Target, a bacterial PqqD family protein: MSDNESGTPRAKWSRSQRFRLTPAGRDAGNSYRQDIVASRAEAGRKSFDEARGAWAARLALEPTDGLYLGELLEAPRTIQEIVAALDGCGPQRSDVRPAIERLVHVRMMELVEPPPAPPAPRWRW

Starting nanobody, numbered sequentially along the chain: QVQLQESGGGLVQPGGSLRLSCAASGTIFGLSKLGWYRQAPGKERELVASITSDGRTNYAESVEGRFTISRDNVKNTLYLQMNSLKPEDTAMYYCRDFDLLSWGQGTQVTVSS

In silico complex, binder last:
Amino acid sequence: MSDNESGTPRAKWSRSQRFRLTPAGRDAGNSYRQDIVASRAEAGRKSFDEARGAWAARLALEPTDGLYLGELLEAPRTIQEIVAALDGCGPQRSDVRPAIERLVHVRMMELVEPPPAPPAPRWRW
Amino acid sequence: QVQLQESGGGLVQPGGSLRLSCAASGTIFGLSKLGWYRQAPGKERELVASITSDGRTNYAESVEGRFTISRDNVKNTLYLQMNSLKPEDTAMYYCRDFDLLSWGQGTQVTVSS
Repeated sequence: MSDNESGTPRAKWSRSQRFRLTPAGRDAGNSYRQDIVASRAEAGRKSFDEARGAWAARLALEPTDGLYLGELLEAPRTIQEIVAALDGCGPQRSDVRPAIERLVHVRMMELVEPPPAPPAPRWRW
Repeated sequence: QVQLQESGGGLVQPGGSLRLSCAASGTIFGLSKLGWYRQAPGKERELVASITSDGRTNYAESVEGRFTISRDNVKNTLYLQMNSLKPEDTAMYYCRDFDLLSWGQGTQVTVSS
């Protein structure tokens, strides 16, 4: 179990596992979107970066967390779907899983129901 | 206030074509990753196509080879050329700015014989 000794439950998440926002995560994601829309109306990239930083500081989150939370506002997503959506938006592909783990730990995100258990073997002699 | 506005939807026969446009205001448009999503009745929104600020494109498997995403950063406009349309392409189509988490209000595409 050496590659799992980081204290993360990596073996627990399947590739098909979806994540959704908690109520707190939804509030945070909606506030991010509102702040960013306001910053677009006023100025360019500097105002956008400043709005994102202020939002993150206010919530004790990272600026890129707004992108992760925002991706889940419309529907639950797998990590692979989040990676694909945010490619070219700043986050590196390798950053996504650790960020989702942190956002689950701080209760901004949660798993959407575990996959159903495999059915018991049906056949017997 | 900065907004995204879709247009170009409509009713079309199978095998037909449509070109969707998404107009945006704001000084950051050329720096953002942009895309088209669609939502059929009773289904979740799905990504149809995306294009990064440096021009890399990506397509859903169901539309690859039939749809083409492009952007015009001078006109602040995103396009989706849709060819060989099928009834399963019927959906509300939404423009998205991924960096700003902005959505348009949608334009309806209906493919019906």

Every structure and binding verdict here comes from a computed model of the interface, not from measurement.

## Design 1

Were the binder to take on p.Thr27Asp and p.Phe98Tyr, the predicted result would be improved binding. In CDR1, Thr27 only grazes the target's Ala43 and Gly44, whereas Asp27 rests against Gly44. In CDR3, tyrosine keeps phenylalanine's packing on target Ala85 and adds Cys89. Either closer fit could explain the gain, and both swaps enter the baseline.

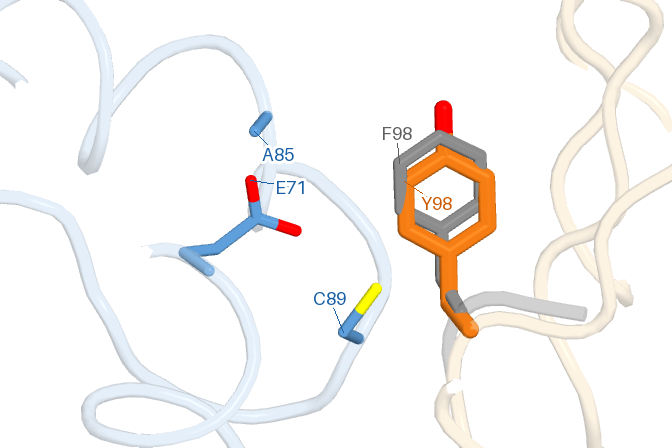
Position 98 in p.Phe98Tyr, with the old side chain gray, the new one orange, and target Glu71, Ala85 and Cys89 blue. In every panel, a dashed line is a polar contact in that particular model; some don't hold up in repeat predictions, and the text doesn't count them.

## Design 2

The computed binding call for p.Arg96Leu is a large loss. Arg96, in CDR3, forms a salt bridge with target Glu71. Leucine has no charge to offer that carboxylate, and the nanobody no longer docks reliably, which suggests the ion pair is an anchor. Arg96 stays.

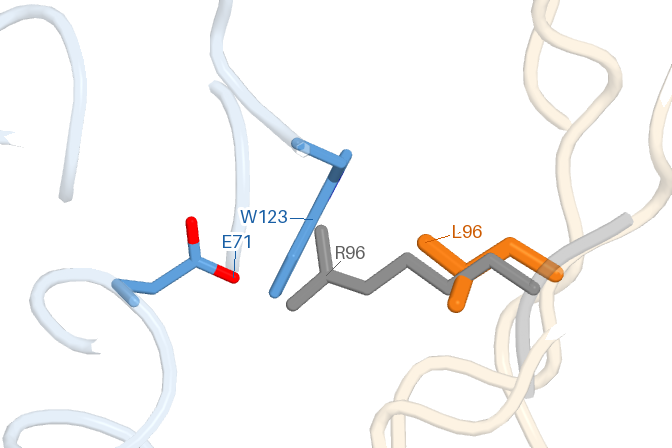
p.Arg96Leu with target Glu71 and Trp123.

## Design 3

The variant with p.Asp27Gln and p.Ser32Gln is predicted to bind less tightly than the baseline. Gln27 gives up the contact with target Gly44, while Gln32, also in CDR1, reaches target Cys89 where serine had no regular partner. The binder's Ile28 and Asp99 also engage target Arg40. These added contacts leave the loss unexplained, and both swaps are dropped.

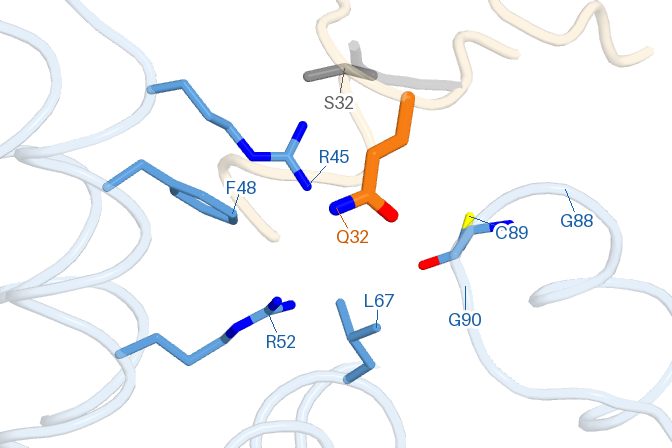
p.Ser32Gln with target Phe48, Leu67, Cys89 and nearby residues.

## Design 4

p.Ile28Ala plus p.Tyr98Arg versus the baseline, in predicted binding: a large advantage to the baseline. Ile28, in CDR1, only brushes target Arg40 and Arg45, while Tyr98 lies against Ala85 and Cys89. The variant has no dependable pose. Putting a charge on that nonpolar patch is a plausible cause, but shrinking residue 28 may also matter.

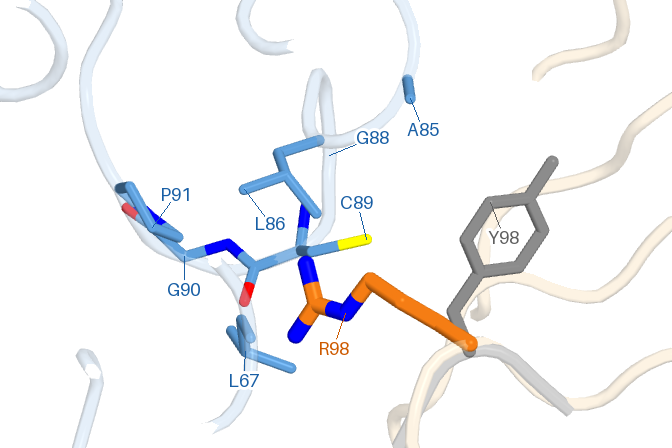
p.Tyr98Arg, overlaid on the earlier pose, near target Ala85, Leu86 and Cys89.

## Design 5

For p.Asp99Asn, we'd expect binding on par with the baseline's. Asp99, in CDR3, sits against target Phe48. Asn99 instead touches Cys89 and hydrogen-bonds to its backbone. The trade appears even, so the negative charge seems dispensable here. The baseline keeps Asp99.

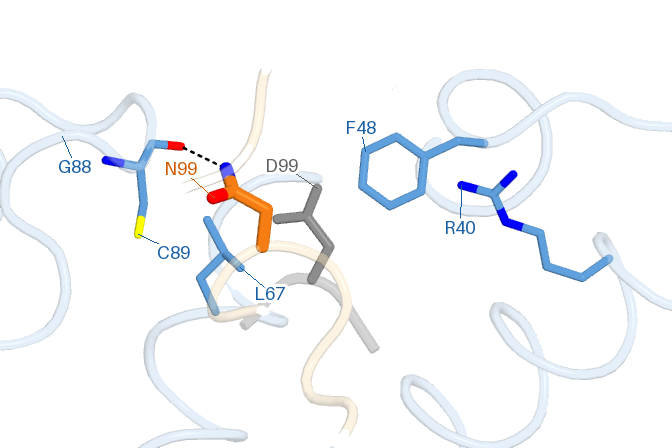
p.Asp99Asn with target Arg40, Phe48, Leu67 and Cys89.

## Design 6

For p.Lys33Leu, the predicted affinity declines sharply. Lys33, in CDR1, hydrogen-bonds to the backbone of target Ala85 and Asp87 and lies along Cys89. Its amine suits the carbonyls exposed where a helix ends. Leucine cannot donate such bonds, which probably explains why no settled pose emerges.

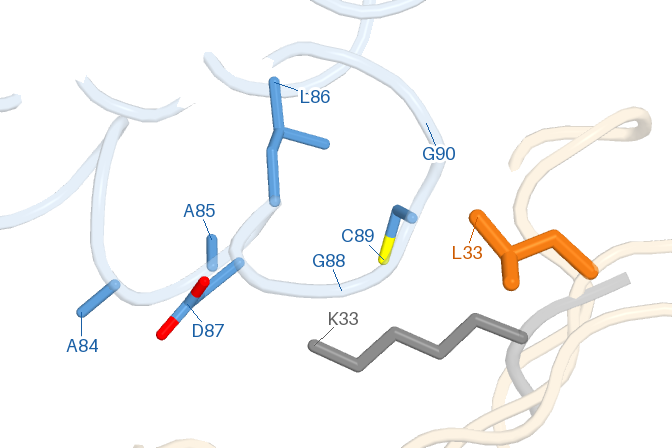
p.Lys33Leu beside the target stretch from Ala84 to Gly90.

## Design 7

Were the binder to take on p.Lys33Arg, the modelled result would be a large loss of binding. Arginine keeps the positive charge, yet the docking again becomes uncertain. The target backbone around Ala85 and Asp87 seems to need lysine's compact amine, for which a broad, flat guanidinium is a poor substitute. Lys33 stays.

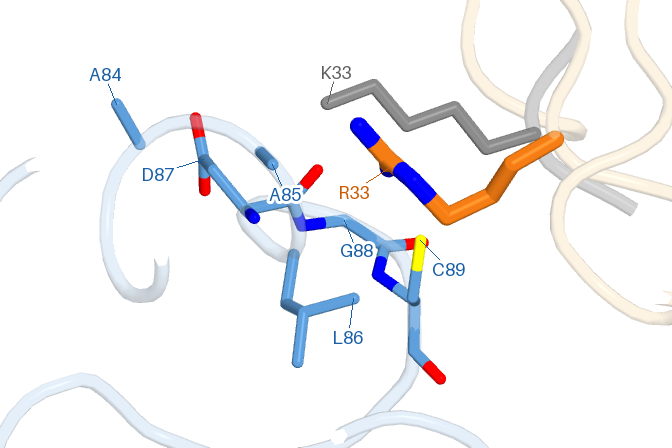
p.Lys33Arg, overlaid on the earlier pose, beside target Ala84 to Cys89.

## Design 8

The predicted binding call for p.Gly26Glu with p.Leu100Ile is a loss. CDR1 residue 26 stays marginal, skimming target Ala41 instead of Arg40. In CDR3, Ile100 keeps leucine's contacts with target Ile36 and Arg40 and adds Val37, and the binder's Ile28 settles against Arg40. The contacts don't account for the decline, though losing glycine's flexibility or branching residue 100 nearer the backbone could strain a loop. Neither swap is kept.

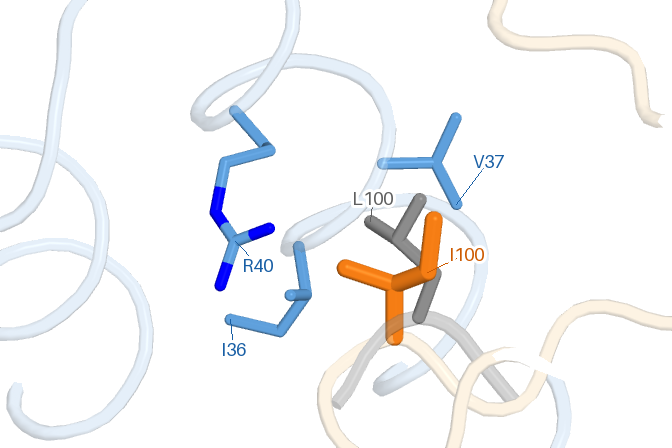
p.Leu100Ile with target Ile36, Val37 and Arg40.

## Design 9

In the model, the variant with p.Asp27Thr and p.Asp99Asn should bind about as well as the baseline. Thr27 replaces packing on target Gly44 with hydrogen bonds to the backbone of Glu42 and Gly44. Asn99 loosens the contact with target Phe48 and only grazes Tyr32, Leu67 and Cys89. Since p.Asp99Asn alone is also neutral, threonine and aspartate seem comparable at 27 in this setting. The baseline stands.

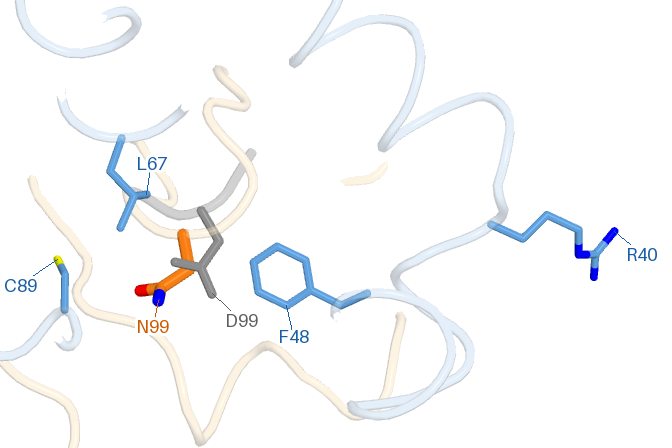
p.Asp99Asn with target Arg40, Phe48, Leu67 and Cys89.

## Design 10

p.Ile28Leu plus p.Asp99Met versus the baseline, in predicted binding: advantage to the variant. Where Ile28 only skims the target, Leu28 packs against Arg40 and Phe48. Met99 keeps the contact with target Phe48 and extends to Leu67 and Cys89. Flexible, nonpolar side chains plausibly suit this greasy surface, though their shares of the gain can't be separated. Both join the baseline.

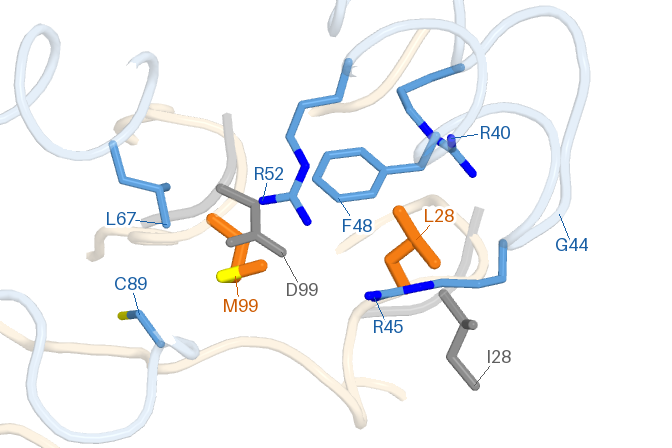
p.Ile28Leu and p.Asp99Met with target Arg40, Phe48, Leu67 and Cys89.

## Design 11

For p.Asp27Gln with p.Tyr98Asn, we'd expect binding far weaker than the baseline's. Asp27 now forms a salt bridge with target Arg40 and rests on Ala43, while neutral Gln27 hardly reaches the surface. Asn98 hydrogen-bonds to the backbone of target Ala85 but gives up the ring's packing on Ala85 and Cys89. Either loss could be responsible, and both swaps are discarded.

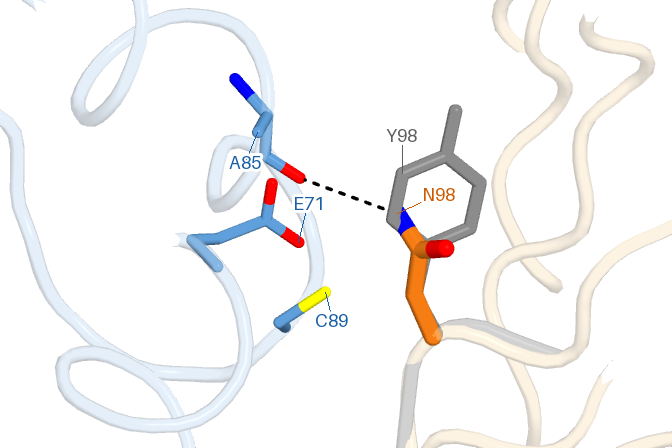
p.Tyr98Asn with target Glu71, Ala85 and Cys89.

## Design 12

For p.Thr52Ser with p.Arg96Thr, the computed affinity drops steeply. Thr52, in CDR2, makes only glancing contact with target Asp87 and Gly88. Thr96 is short and uncharged, so it cannot replace the salt bridge to target Glu71, and the pose becomes unreliable. The resemblance to design 2 points to position 96, although p.Thr52Ser is untested alone.

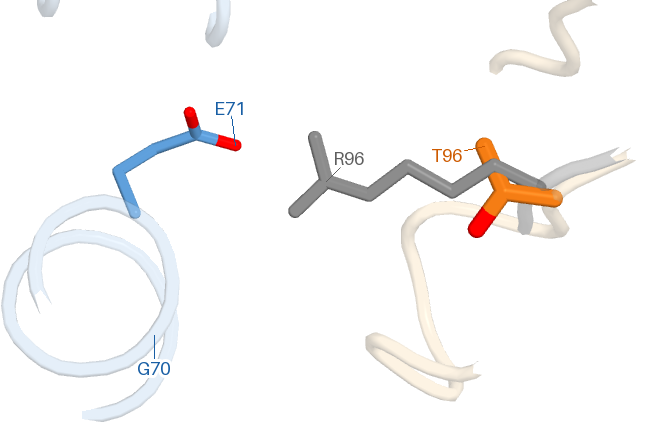
p.Arg96Thr, overlaid on the earlier pose, near target Gly70 and Glu71.

## Design 13

Were the binder to take on p.Tyr98Arg and p.Leu100Tyr, the predicted result would be much weaker binding. The baseline has Tyr98 against target Ala85 and Cys89, and Leu100 against Ile36. The variant finds no convincing placement. Arg98 recurs from design 4, which casts suspicion on it, but a bulky Tyr100 might also crowd the target helix.

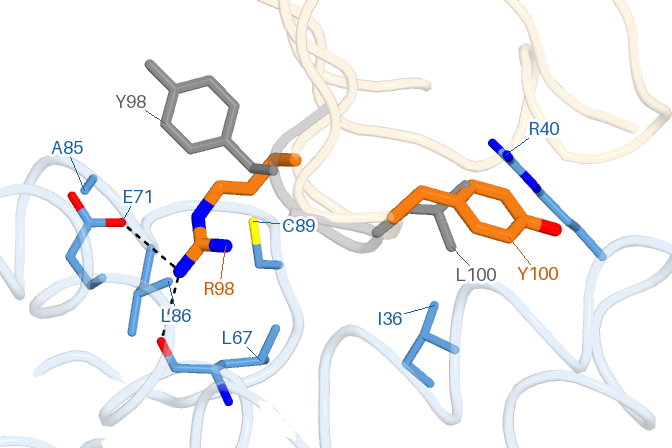
p.Tyr98Arg and p.Leu100Tyr with target Ile36, Arg40, Ala85 and Cys89.

## Design 14

The modelled binding call for p.Met99Ile with p.Leu101Arg is a large loss. Met99 spans target Phe48, Leu67 and Cys89, and its CDR3 neighbour Leu101 lies against Tyr32, Arg33 and Gly70. The variant's docking is too uncertain to read. Isoleucine may lack methionine's reach, or Arg101 may be too large and too close to the target's positive Arg33.

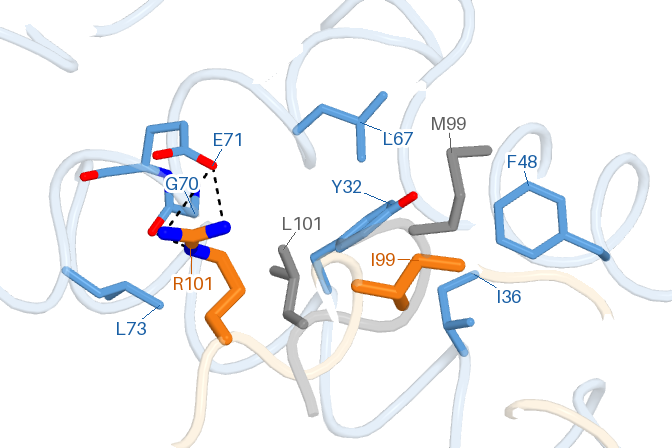
p.Met99Ile and p.Leu101Arg with target Tyr32, Phe48, Leu67 and Gly70.

## Design 15

The p.Gly30Ser variant is predicted to bind more tightly than the baseline. Neither glycine nor serine makes a lasting target contact from this CDR1 position, so contacts don't explain the gain. Serine may steady the loop by restricting its backbone. Ser30 is carried forward.

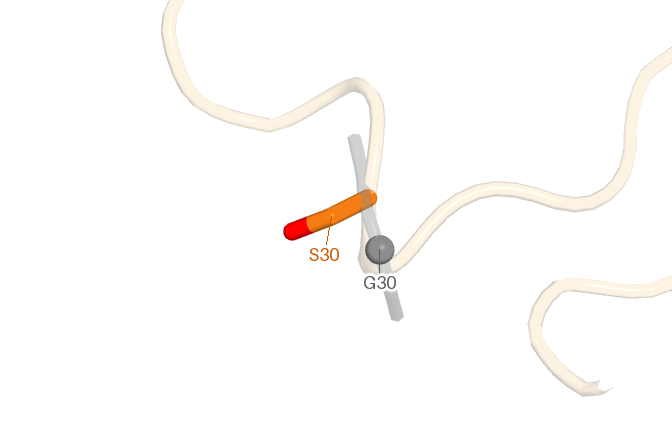
p.Gly30Ser, with no target residue near enough to draw.

## Design 16

p.Lys33Gly plus p.Leu101Pro versus the baseline, in predicted binding: a large advantage to the baseline. Glycine removes the amine that bonds to the backbone of target Ala84, Ala85 and Asp87. Proline replaces the leucine lying on target Tyr32, Arg33 and Gly70, and may distort CDR3. No reliable pose remains. Given designs 6 and 7, losing Lys33 could be enough, so proline's own effect is unknown.

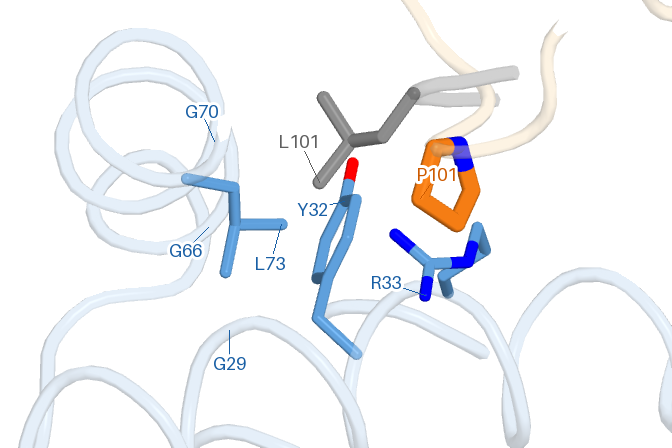
p.Leu101Pro, overlaid on the earlier pose, near target Tyr32, Arg33 and Gly70.

## Design 17

For p.Leu101Thr, we'd expect binding stronger than the baseline's. Threonine stays against target Tyr32 and Gly70 but lets go of Arg33. Elsewhere, the binder's Tyr98 gains contact with target Glu71, while Leu100 leaves Ile36. A smaller side chain may let CDR3 seat more comfortably against the helices. The swap is kept.

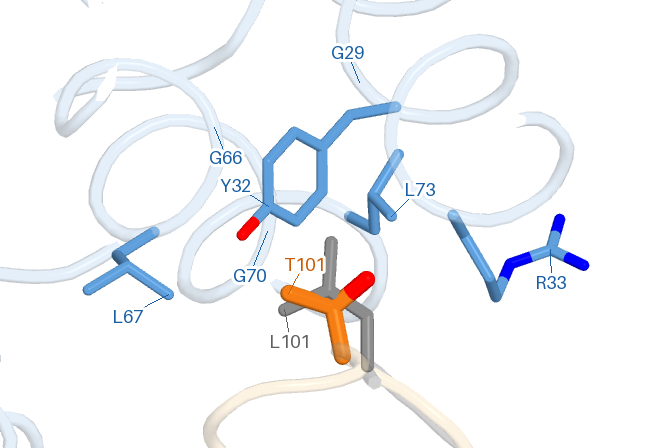
p.Leu101Thr with target Tyr32, Arg33, Gly70 and nearby residues.

## The resulting nanobody

Design 17 is the best overall, with a confidently modelled interface and predicted binding far better than the starting nanobody's. It carries p.Thr27Asp, p.Ile28Leu, p.Gly30Ser, p.Phe98Tyr, p.Asp99Met and p.Leu101Thr.

Final sequence: QVQLQESGGGLVQPGGSLRLSCAASGDLFSLSKLGWYRQAPGKERELVASITSDGRTNYAESVEGRFTISRDNVKNTLYLQMNSLKPEDTAMYYCRDYMLTSWGQGTQVTVSS

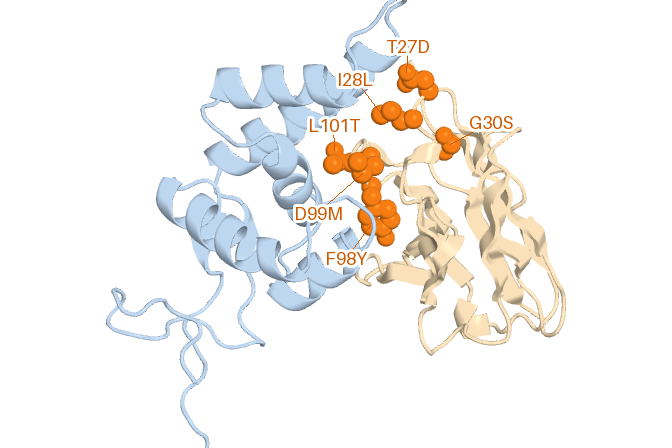
The final complex, with the target pale blue, the binder pale orange, and side chains that differ from the start as orange spheres.

## What this target wants

The predictions most clearly favor keeping the binder's charged anchors: Arg96 paired with target Glu71, and lysine specifically at 33, bonding to the backbone of target Ala84, Ala85 and Asp87. The final model also pairs binder Asp27 with target Arg40 and Arg45, binder Arg56 with target Asp87, and binder framework Arg45 with target Glu74, though none of these is tested alone.

Alongside them, the predictions favor an aromatic ring at binder position 98 over target Ala85 and Cys89, and flexible nonpolar residues, Leu28 and Met99, around target Phe48. That evidence comes from paired swaps. Single swaps support a compact threonine at 101, against target Tyr32 and Gly70, and serine at 30, which has no steady target contact.

The predictions argue against replacing Arg96 or Lys33, even with arginine in the latter case. More tentatively, because each comes with a second swap, they disfavor glutamine at 27, arginine or asparagine at 98, isoleucine or tyrosine at 100, and arginine at 101. Extra contacts alone do not guarantee better predicted binding.